# Designing a binder for a DUF2188 domain protein, one mutation at a time

The target is a DUF2188 domain-containing protein from Catellatospora, and the binder is a 75-residue minibinder.

Target sequence: MQRTVYRVMPAGQKWELREGERVVASHDRKEDLVNQARQTARDSKPSQLVIHDGEGRVEDESTYQDDPFPPAG

Starting binder sequence: MSLKELAEKFVKAYREYLENGGKPIKVKLEDIWVYFRPEDNINYVLLYKEGSGEWHRFNAKRVKEKPEEYFKQLL

In silico complex, binder last:
Amino acid sequence: MQRTVYRVMPAGQKWELREGERVVASHDRKEDLVNQARQTARDSKPSQLVIHDGEGRVEDESTYQDDPFPPAG
Amino acid sequence: MSLKELAEKFVKAYREYLENGGKPIKVKLEDIWVYFRPEDNINYVLLYKEGSGEWHRFNAKRVKEKPEEYFKQLL
């Protein structure tokens, strides 16, 4: 099953939410963009959200899917 | 449970995990399962919101530093 992949990435003095190469939103404040990004990903399941730091490195990852099976404990 | 209470319980679990040499532990904070496991790197924590199909891999130190900011995003 193919997942829609969203990324929160730095873009100059702003932050962008990308779906693949397409910029779908931007904000000056990372926290505000992340809040929007999570709602976008929740509305587009199955999806993945990858949050990058200011240096472009992966910081956090989230998976949004209809199958509620958690990782094995 | 308030954001402050969630934050306090998270920090306690993370401390216990580190004090026990990184042995796996699993705790439930309201409807959020929190997994500390060596196979995910000692620096990461897995959070699963029960019944939601949402799970997250966060840097555990960052969650400890800004716990209300992280839990606000999940609630």

The site on the target has three parts. Two arginines, Arg38 and Arg42, project from a helix. Next to them runs a strand from Glu59 to Gln65, which opens with three acidic residues (Glu59, Asp60, Glu61) and continues through Ser62, Thr63 and Tyr64. The third part is a loop near the end of the chain, Asp67 to Gly73, rich in proline and carrying the exposed ring of Phe69.

The binder lays its fourth strand, residues 54 to 59, along the target's strand, and the two pair through their backbones. Its second and third strands face the proline-rich loop, and its last helix sits over the two arginines. Structures and outcomes alike are computed, not measured, so experiments could tell a different story. Each step below is compared with the best design so far, which I call the template.

## Step 1: phenylalanine in place of Leu46, alanine in place of Arg62

Leu46, on the binder's third strand, rests against the target's Pro71. Arg62, on its second helix, lies over the target's Glu59 and forms a salt bridge with it. One mutation enlarges a nonpolar side chain, and the other removes a charge.

Phe46 with Ala62 in the binder: likely a poorer binder than the template, which stays as it was. The model doesn't place either new side chain confidently, so there are no new contacts to read. Alanine can't replace arginine's positive charge beside Glu59, which may account for part of the loss, but the two mutations can't be separated.

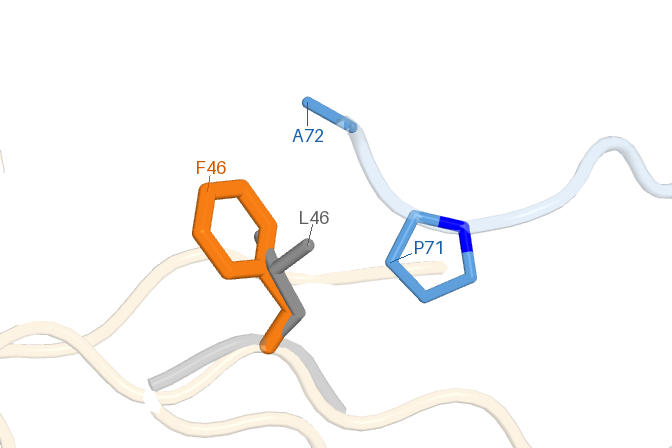
Phenylalanine in place of the binder's Leu46 (old side chain gray, new one orange), with the target's Pro71 and Ala72 in blue. Dashes in these pictures mark polar contacts in a single prediction; some don't hold up in repeat predictions, and the text doesn't count them.

## Step 2: leucine in place of Arg37, methionine in place of Leu46

Arg37, on the second strand, uses its side chain to hydrogen-bond the backbone of the target's Ala72. Leu46 again starts out against Pro71.

With these two mutations, binding is predicted to hold steady versus the template, and the change is not carried forward. Neither new side chain keeps a lasting contact with the target. Elsewhere, the binder's Arg62 gains a hydrogen bond to the backbone of Glu59. That gain may offset what is lost, which would suggest that positions 37 and 46 contribute little.

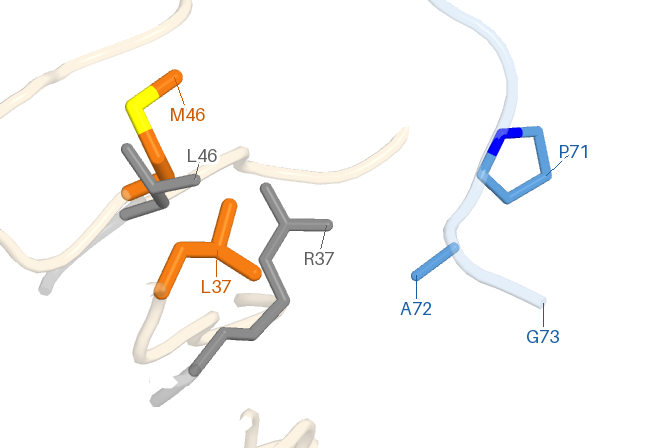
Leucine in place of the binder's Arg37 and methionine in place of Leu46, with the target's Pro71, Ala72 and Gly73.

## Step 3: isoleucine in place of Gln73

Gln73 is on the last helix, above the target's arginines. Its side chain hydrogen-bonds to Arg38 and lies against it, while its backbone hydrogen-bonds to Arg42. Isoleucine can't make the side-chain hydrogen bond.

Under this mutation, binding to the target is predicted to be better, and Ile73 joins the template. It still lies against Arg38, and the backbone bond to Arg42 survives. Ser52's backbone bond to the target's Lys45 and Phe58's contact with Arg38 both disappear, so the gain doesn't come from a longer list of contacts. Perhaps a nonpolar side chain suits the carbon-rich stem of Arg38 better than an amide does.

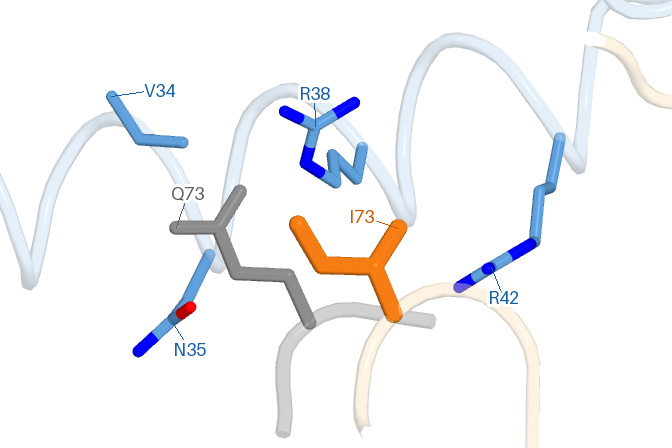
Isoleucine in place of the binder's Gln73, with the target's Val34, Asn35, Arg38 and Arg42.

## Step 4: glutamate in place of Trp55, glutamine in place of Leu75

Trp55, on the fourth strand, pairs backbone to backbone with the target's Thr63, and its large ring lies over Thr63 and Pro71. Leu75, at the very end of the chain, has no steady contact with the target.

If we introduce this pair, what we should see, according to the model, is tighter binding. Both mutations are carried forward. Glu55 keeps the backbone pairing with Thr63, and its side chain now rests on Phe69. Gln75 still touches nothing steadily. The contacts don't explain the gain, though they do show that the strand pairing doesn't depend on tryptophan's bulk.

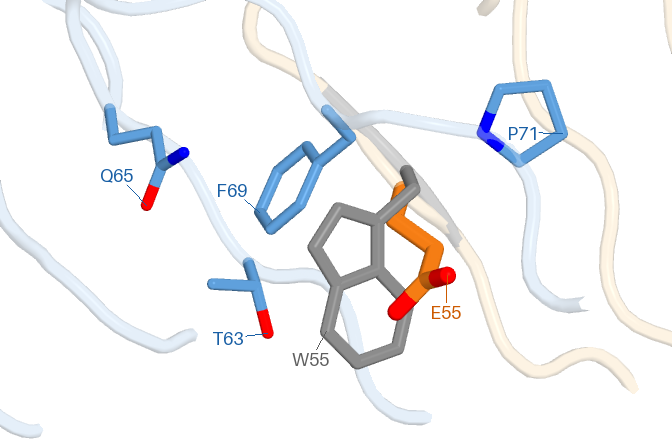
Glutamate in place of the binder's Trp55, with the target's Thr63, Gln65, Phe69 and Pro71.

## Step 5: proline in place of Ser52, tyrosine in place of His56

Ser52 sits in the loop leading into the fourth strand, where its backbone pairs with that of the target's Phe69. His56, in the middle of that strand, hydrogen-bonds to Ser62 and packs against Ser62 and Tyr64.

Carrying both mutations, the binder is predicted to form a far weaker interaction with the target than the template does, and the template stands. Neither new residue is placed with confidence. Proline has no backbone N–H, so it may disturb the loop's pairing, but the tyrosine could be equally to blame.

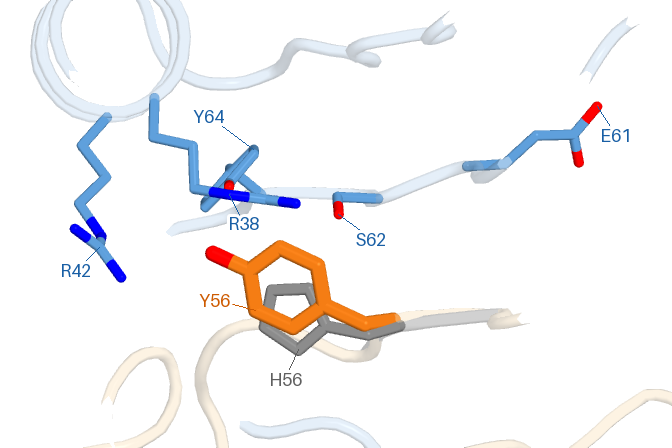
Tyrosine in place of the binder's His56, laid onto the earlier design's pose, with the target's Arg38, Arg42, Glu61, Ser62 and Tyr64.

## Step 6: tyrosine in place of Glu54

Glu54 opens the fourth strand. It forms a salt bridge with the target's Arg42 and lies against Tyr64.

Tyr54 in the binder: likely a poorer binder than the template, so glutamate stays. The new ring does pack on both Arg42 and Tyr64, but the salt bridge is gone, and so is Ile73's backbone hydrogen bond to Arg42. The likely reason is charge: tyrosine has none to set against the arginine.

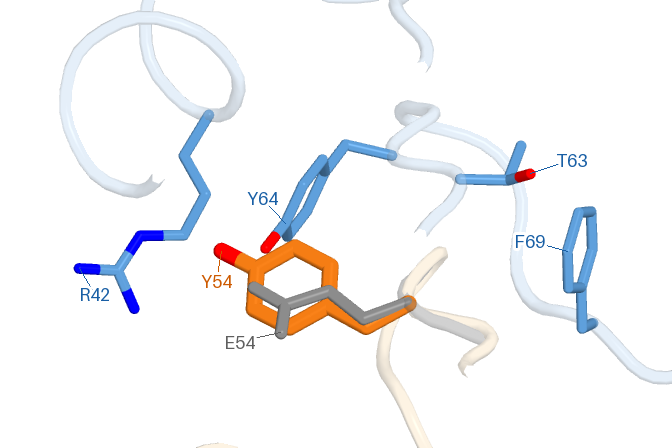
Tyrosine in place of the binder's Glu54, with the target's Arg42, Thr63, Tyr64 and Phe69.

## Step 7: arginine in place of Phe58, arginine in place of Tyr70

Phe58, near the end of the fourth strand, packs against the target's Asp60. Tyr70, on the last helix, only grazes the same aspartate. On charge alone, two arginines near an acidic residue look attractive.

With this pair, binding is predicted to deteriorate sharply versus the template, which is kept. The model settles on no reliable position for either arginine, so the contacts can't explain the loss. Opposite charge is evidently not enough here.

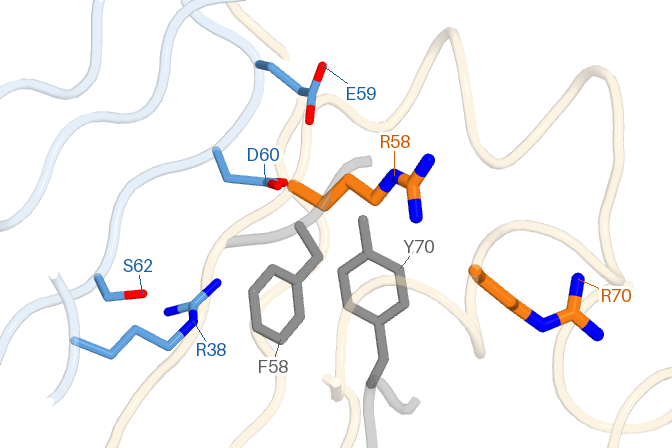
Arginines in place of the binder's Phe58 and Tyr70, with the target's Arg38, Glu59, Asp60 and Ser62.

## Step 8: histidine in place of Tyr44, glutamate in place of His56

Tyr44, on the third strand, reaches the backbone of the target's Val58 and Glu59 through side-chain hydrogen bonds. His56 makes its usual contacts with Ser62 and Tyr64.

Under these mutations, binding to the target is predicted to be far worse, and neither is kept. Both new side chains lack a confident placement. A negative charge at position 56 would sit close to the target's acidic stretch, a plausible source of repulsion, though the loss of Tyr44 may matter as much.

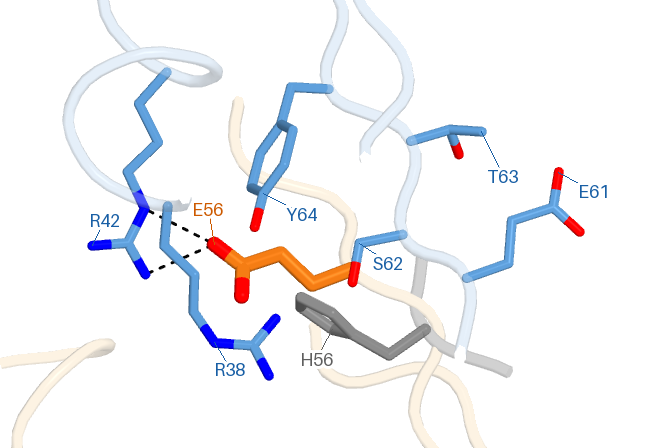
Glutamate in place of the binder's His56, with the target's Arg38, Arg42, Glu61, Ser62, Thr63 and Tyr64.

## Step 9: lysine in place of Tyr48, valine in place of Phe58

Tyr48, on the third strand, packs against the target's Phe69 and Pro70. Phe58 packs against Asp60.

If we introduce both, what we should see is looser binding, by the model's reckoning, and the template is unchanged. Yet Lys48 hydrogen-bonds to the backbone of Phe69 and Pro70 while still touching Phe69, and the binder's Tyr35 gains a hydrogen bond to the backbone of Ala72. Val58 stays on Asp60, but neighboring Asn59 loses its backbone bond to that residue. Valine's smaller surface may be the weak point, though the pair can't be untangled.

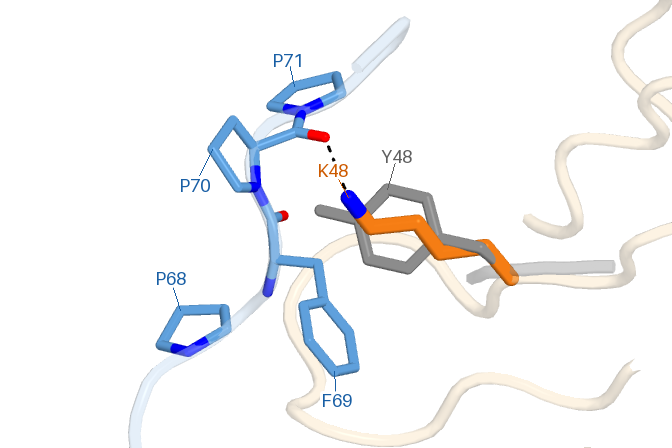
Lysine in place of the binder's Tyr48, with the target's Pro68, Phe69, Pro70 and Pro71.

## Step 10: alanine in place of Asn59, arginine in place of Tyr70

Asn59 ends the fourth strand, and its backbone hydrogen-bonds to the target's Asp60. Tyr70 grazes Asp60 from the helix.

Carrying these mutations, the binder is predicted to form an interaction much weaker than the template's, and both are dropped. Neither new residue is confidently placed. Alanine still has a backbone that could make Asn59's bond, so the contacts alone don't account for so large a loss.

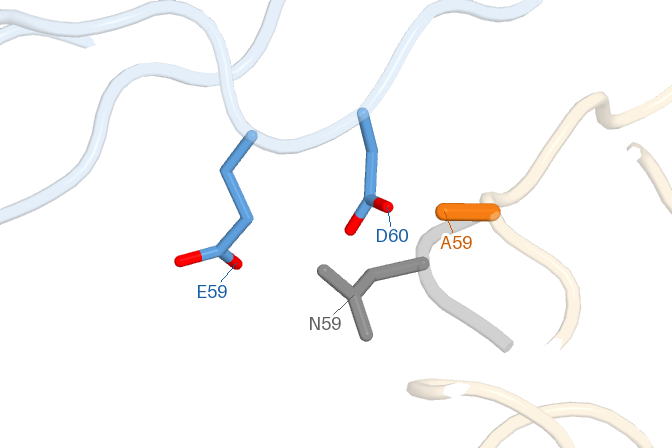
Alanine in place of the binder's Asn59, with the target's Glu59 and Asp60.

## Step 11: methionine in place of Phe58

Here position 58 changes on its own. Phenylalanine, packed on Asp60, gives way to a flexible, nonpolar side chain of similar size.

Met58 in the binder: likely a poorer binder than the template, so Phe58 remains. Methionine packs on the same aspartate, and no other contact changes, so the contact list gives no explanation. An aromatic ring may be part of what this spot needs.

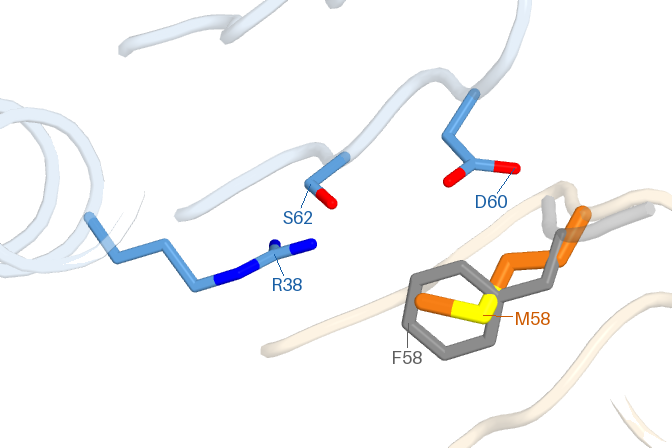
Methionine in place of the binder's Phe58, with the target's Arg38, Asp60 and Ser62.

## Step 12: glycine in place of Ser52, glutamate in place of Lys61

Ser52 pairs through its backbone with the target's Phe69. Lys61, on the second helix, has no steady contact with the target.

With this pair, binding is predicted to improve over the template, and both mutations are carried forward. Gly52 keeps the pairing with Phe69, and its neighbor Gly51 adds a second backbone bond to the same residue. Glu61 still touches nothing steadily. Glycine's flexibility may help the loop settle against Phe69, but a share of the gain could belong to Glu61.

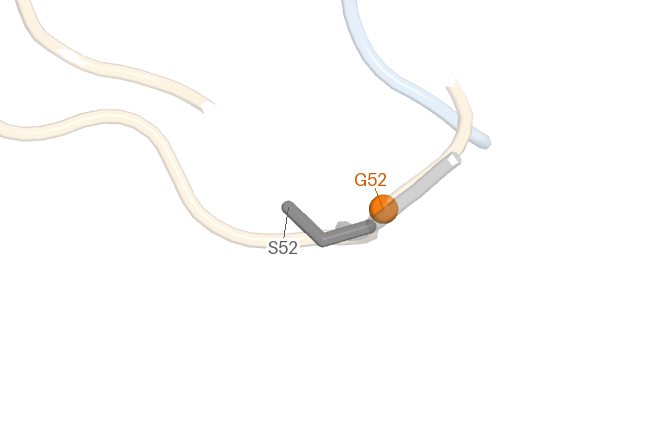
Glycine in place of the binder's Ser52, where no target residue is close enough to be drawn.

## Step 13: arginine in place of Glu54, glutamine in place of Glu55

Glu54 holds its salt bridge with the target's Arg42 and packs on Arg42 and Tyr64. Glu55 pairs with Thr63 through its backbone and rests on Phe69.

Under these mutations, binding to the target is predicted to be far worse, and the template keeps both glutamates. Gln55 reproduces the contacts of Glu55. Arg54 still packs on Arg42 and Tyr64, but now sets one positive charge beside another. The backbone bonds of Gly51 to Phe69 and of Ile73 to Arg42 are lost too. Repulsion between the arginines is the likeliest cause.

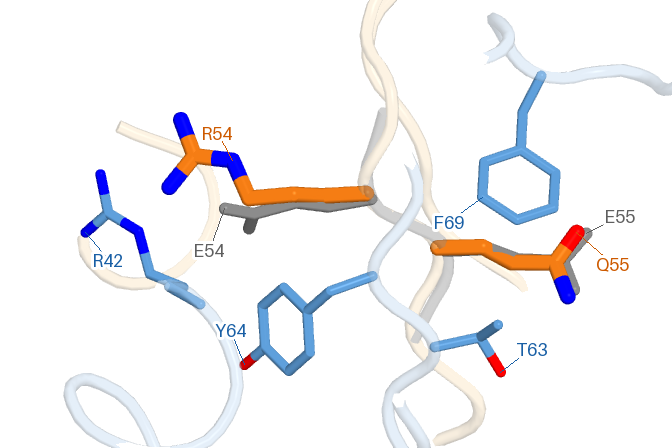
Arginine in place of the binder's Glu54 and glutamine in place of Glu55, with the target's Arg42, Thr63, Tyr64 and Phe69.

## Step 14: tyrosine in place of Phe58

Tyrosine keeps the aromatic ring that packs on Asp60 and adds a hydroxyl group.

If we introduce it, what we should see is looser binding, again as a prediction, and phenylalanine stays. Tyr58 packs on Asp60 as before, while Gly51 loses its backbone bond to Phe69. The added polar group may be unwelcome where the plain ring fits.

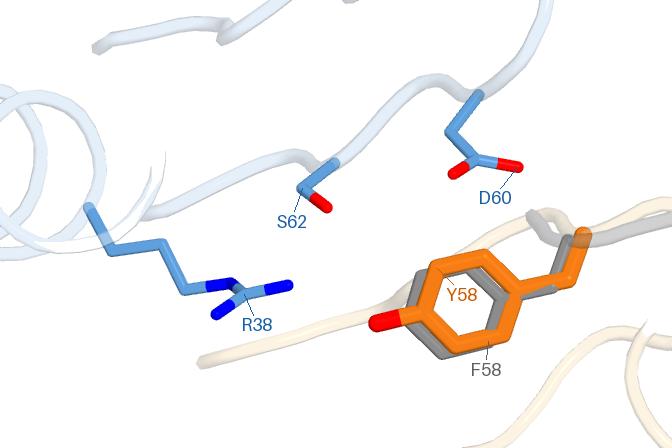
Tyrosine in place of the binder's Phe58, with the target's Arg38, Asp60 and Ser62.

## Step 15: glutamine in place of Tyr48, methionine in place of Glu55

Tyr48 packs on the target's Phe69 and Pro70. Glu55, one strand over, pairs with Thr63 and lays a charged side chain on Phe69.

Carrying both mutations, the binder is predicted to form a stronger interaction with the target than the template does, and they become part of it. Gln48 hydrogen-bonds to the backbone of Pro70 and Ala72 and packs on Pro71. Met55 keeps the pairing with Thr63 and the contact with Phe69. Around them, Lys26 gains a hydrogen bond to the backbone of Ala72, Trp33 packs on Pro71 and Tyr35 on Ala72, while Gly51's bond to Phe69 is lost. A nonpolar side chain against Phe69 and a polar one reaching the loop's backbone both make chemical sense, but their shares are unknown.

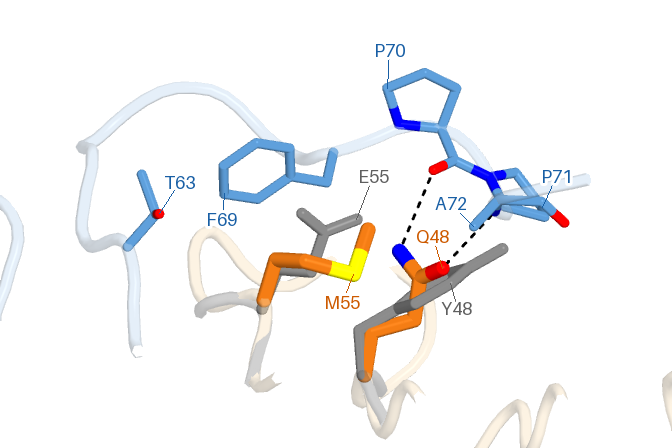
Methionine in place of the binder's Glu55 and glutamine in place of Tyr48, with the target's Thr63, Phe69, Pro70, Pro71 and Ala72.

## Step 16: glutamate in place of Gly53, asparagine in place of Glu69

Gly53, in the loop before the fourth strand, pairs backbone to backbone with the target's Gln65. Glu69, on the last helix, has no steady contact.

Glu53 with Asn69 in the binder: likely a much poorer binder than the template, which is left unchanged. Glu53 keeps the pairing and even forms a salt bridge with Lys45, but it also packs against Asp66. Two negative charges side by side may outweigh the new salt bridge. Asn69 makes no steady contact.

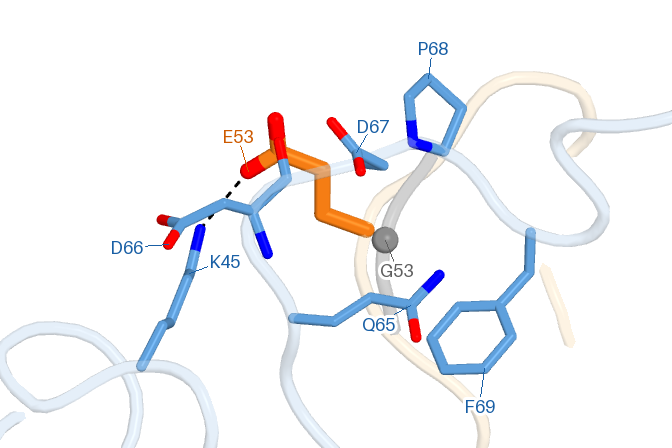
Glutamate in place of the binder's Gly53, with the target's Lys45, Gln65, Asp66, Asp67, Pro68 and Phe69.

## The final design

The best design is the template as it stood after step 15. It differs from the start by Gln48, Gly52, Met55, Glu61, Ile73 and Gln75, and is predicted to bind far better than the starting design.

Final binder sequence: MSLKELAEKFVKAYREYLENGGKPIKVKLEDIWVYFRPEDNINYVLLQKEGGGEMHRFNAERVKEKPEEYFKILQ

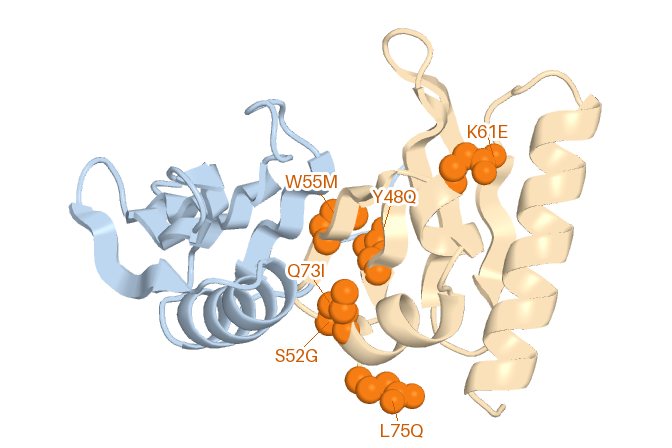
The whole final complex, target pale blue and binder pale orange, with the side chains that differ from the start shown as orange spheres.

## What this target wants from a binder

The predictions favor a binder whose fourth strand pairs with the target's strand from Glu61 to Gln65, with side chains matched to the neighborhood at each position. Position 54 faces Arg42 and wants a negative charge: tyrosine there is predicted to be worse, and arginine, tested alongside a change at 55, far worse. Position 58, over Asp60, wants phenylalanine. Methionine and tyrosine each lose when tested alone, and valine and arginine lose in pairs.

Position 73, beside Arg38, favors nonpolar isoleucine over glutamine, the clearest single gain. Position 55, against Phe69, does better with glutamate than tryptophan and better still with methionine, although each change had a partner. Glutamine at 48, which reaches the backbone of the proline-rich loop, comes with the same caveat.

The loop at 52 and 53 appears to want small, flexible residues. Glycine at 52 is in a winning pair, while proline at 52 and glutamate at 53 are in heavily losing ones. Keeping His56, Tyr44, Asn59, Arg62 and Tyr70 is the cautious choice, since every change there was part of a losing pair, though none was tested alone.

What to avoid is more positive charge facing Arg42 and more negative charge near the target's acidic residues. Nor should opposite charge be trusted by itself: arginines near Asp60 fared badly. A new contact is no guarantee either, as Lys48 and Glu53 both gained bonds in designs predicted to bind less well.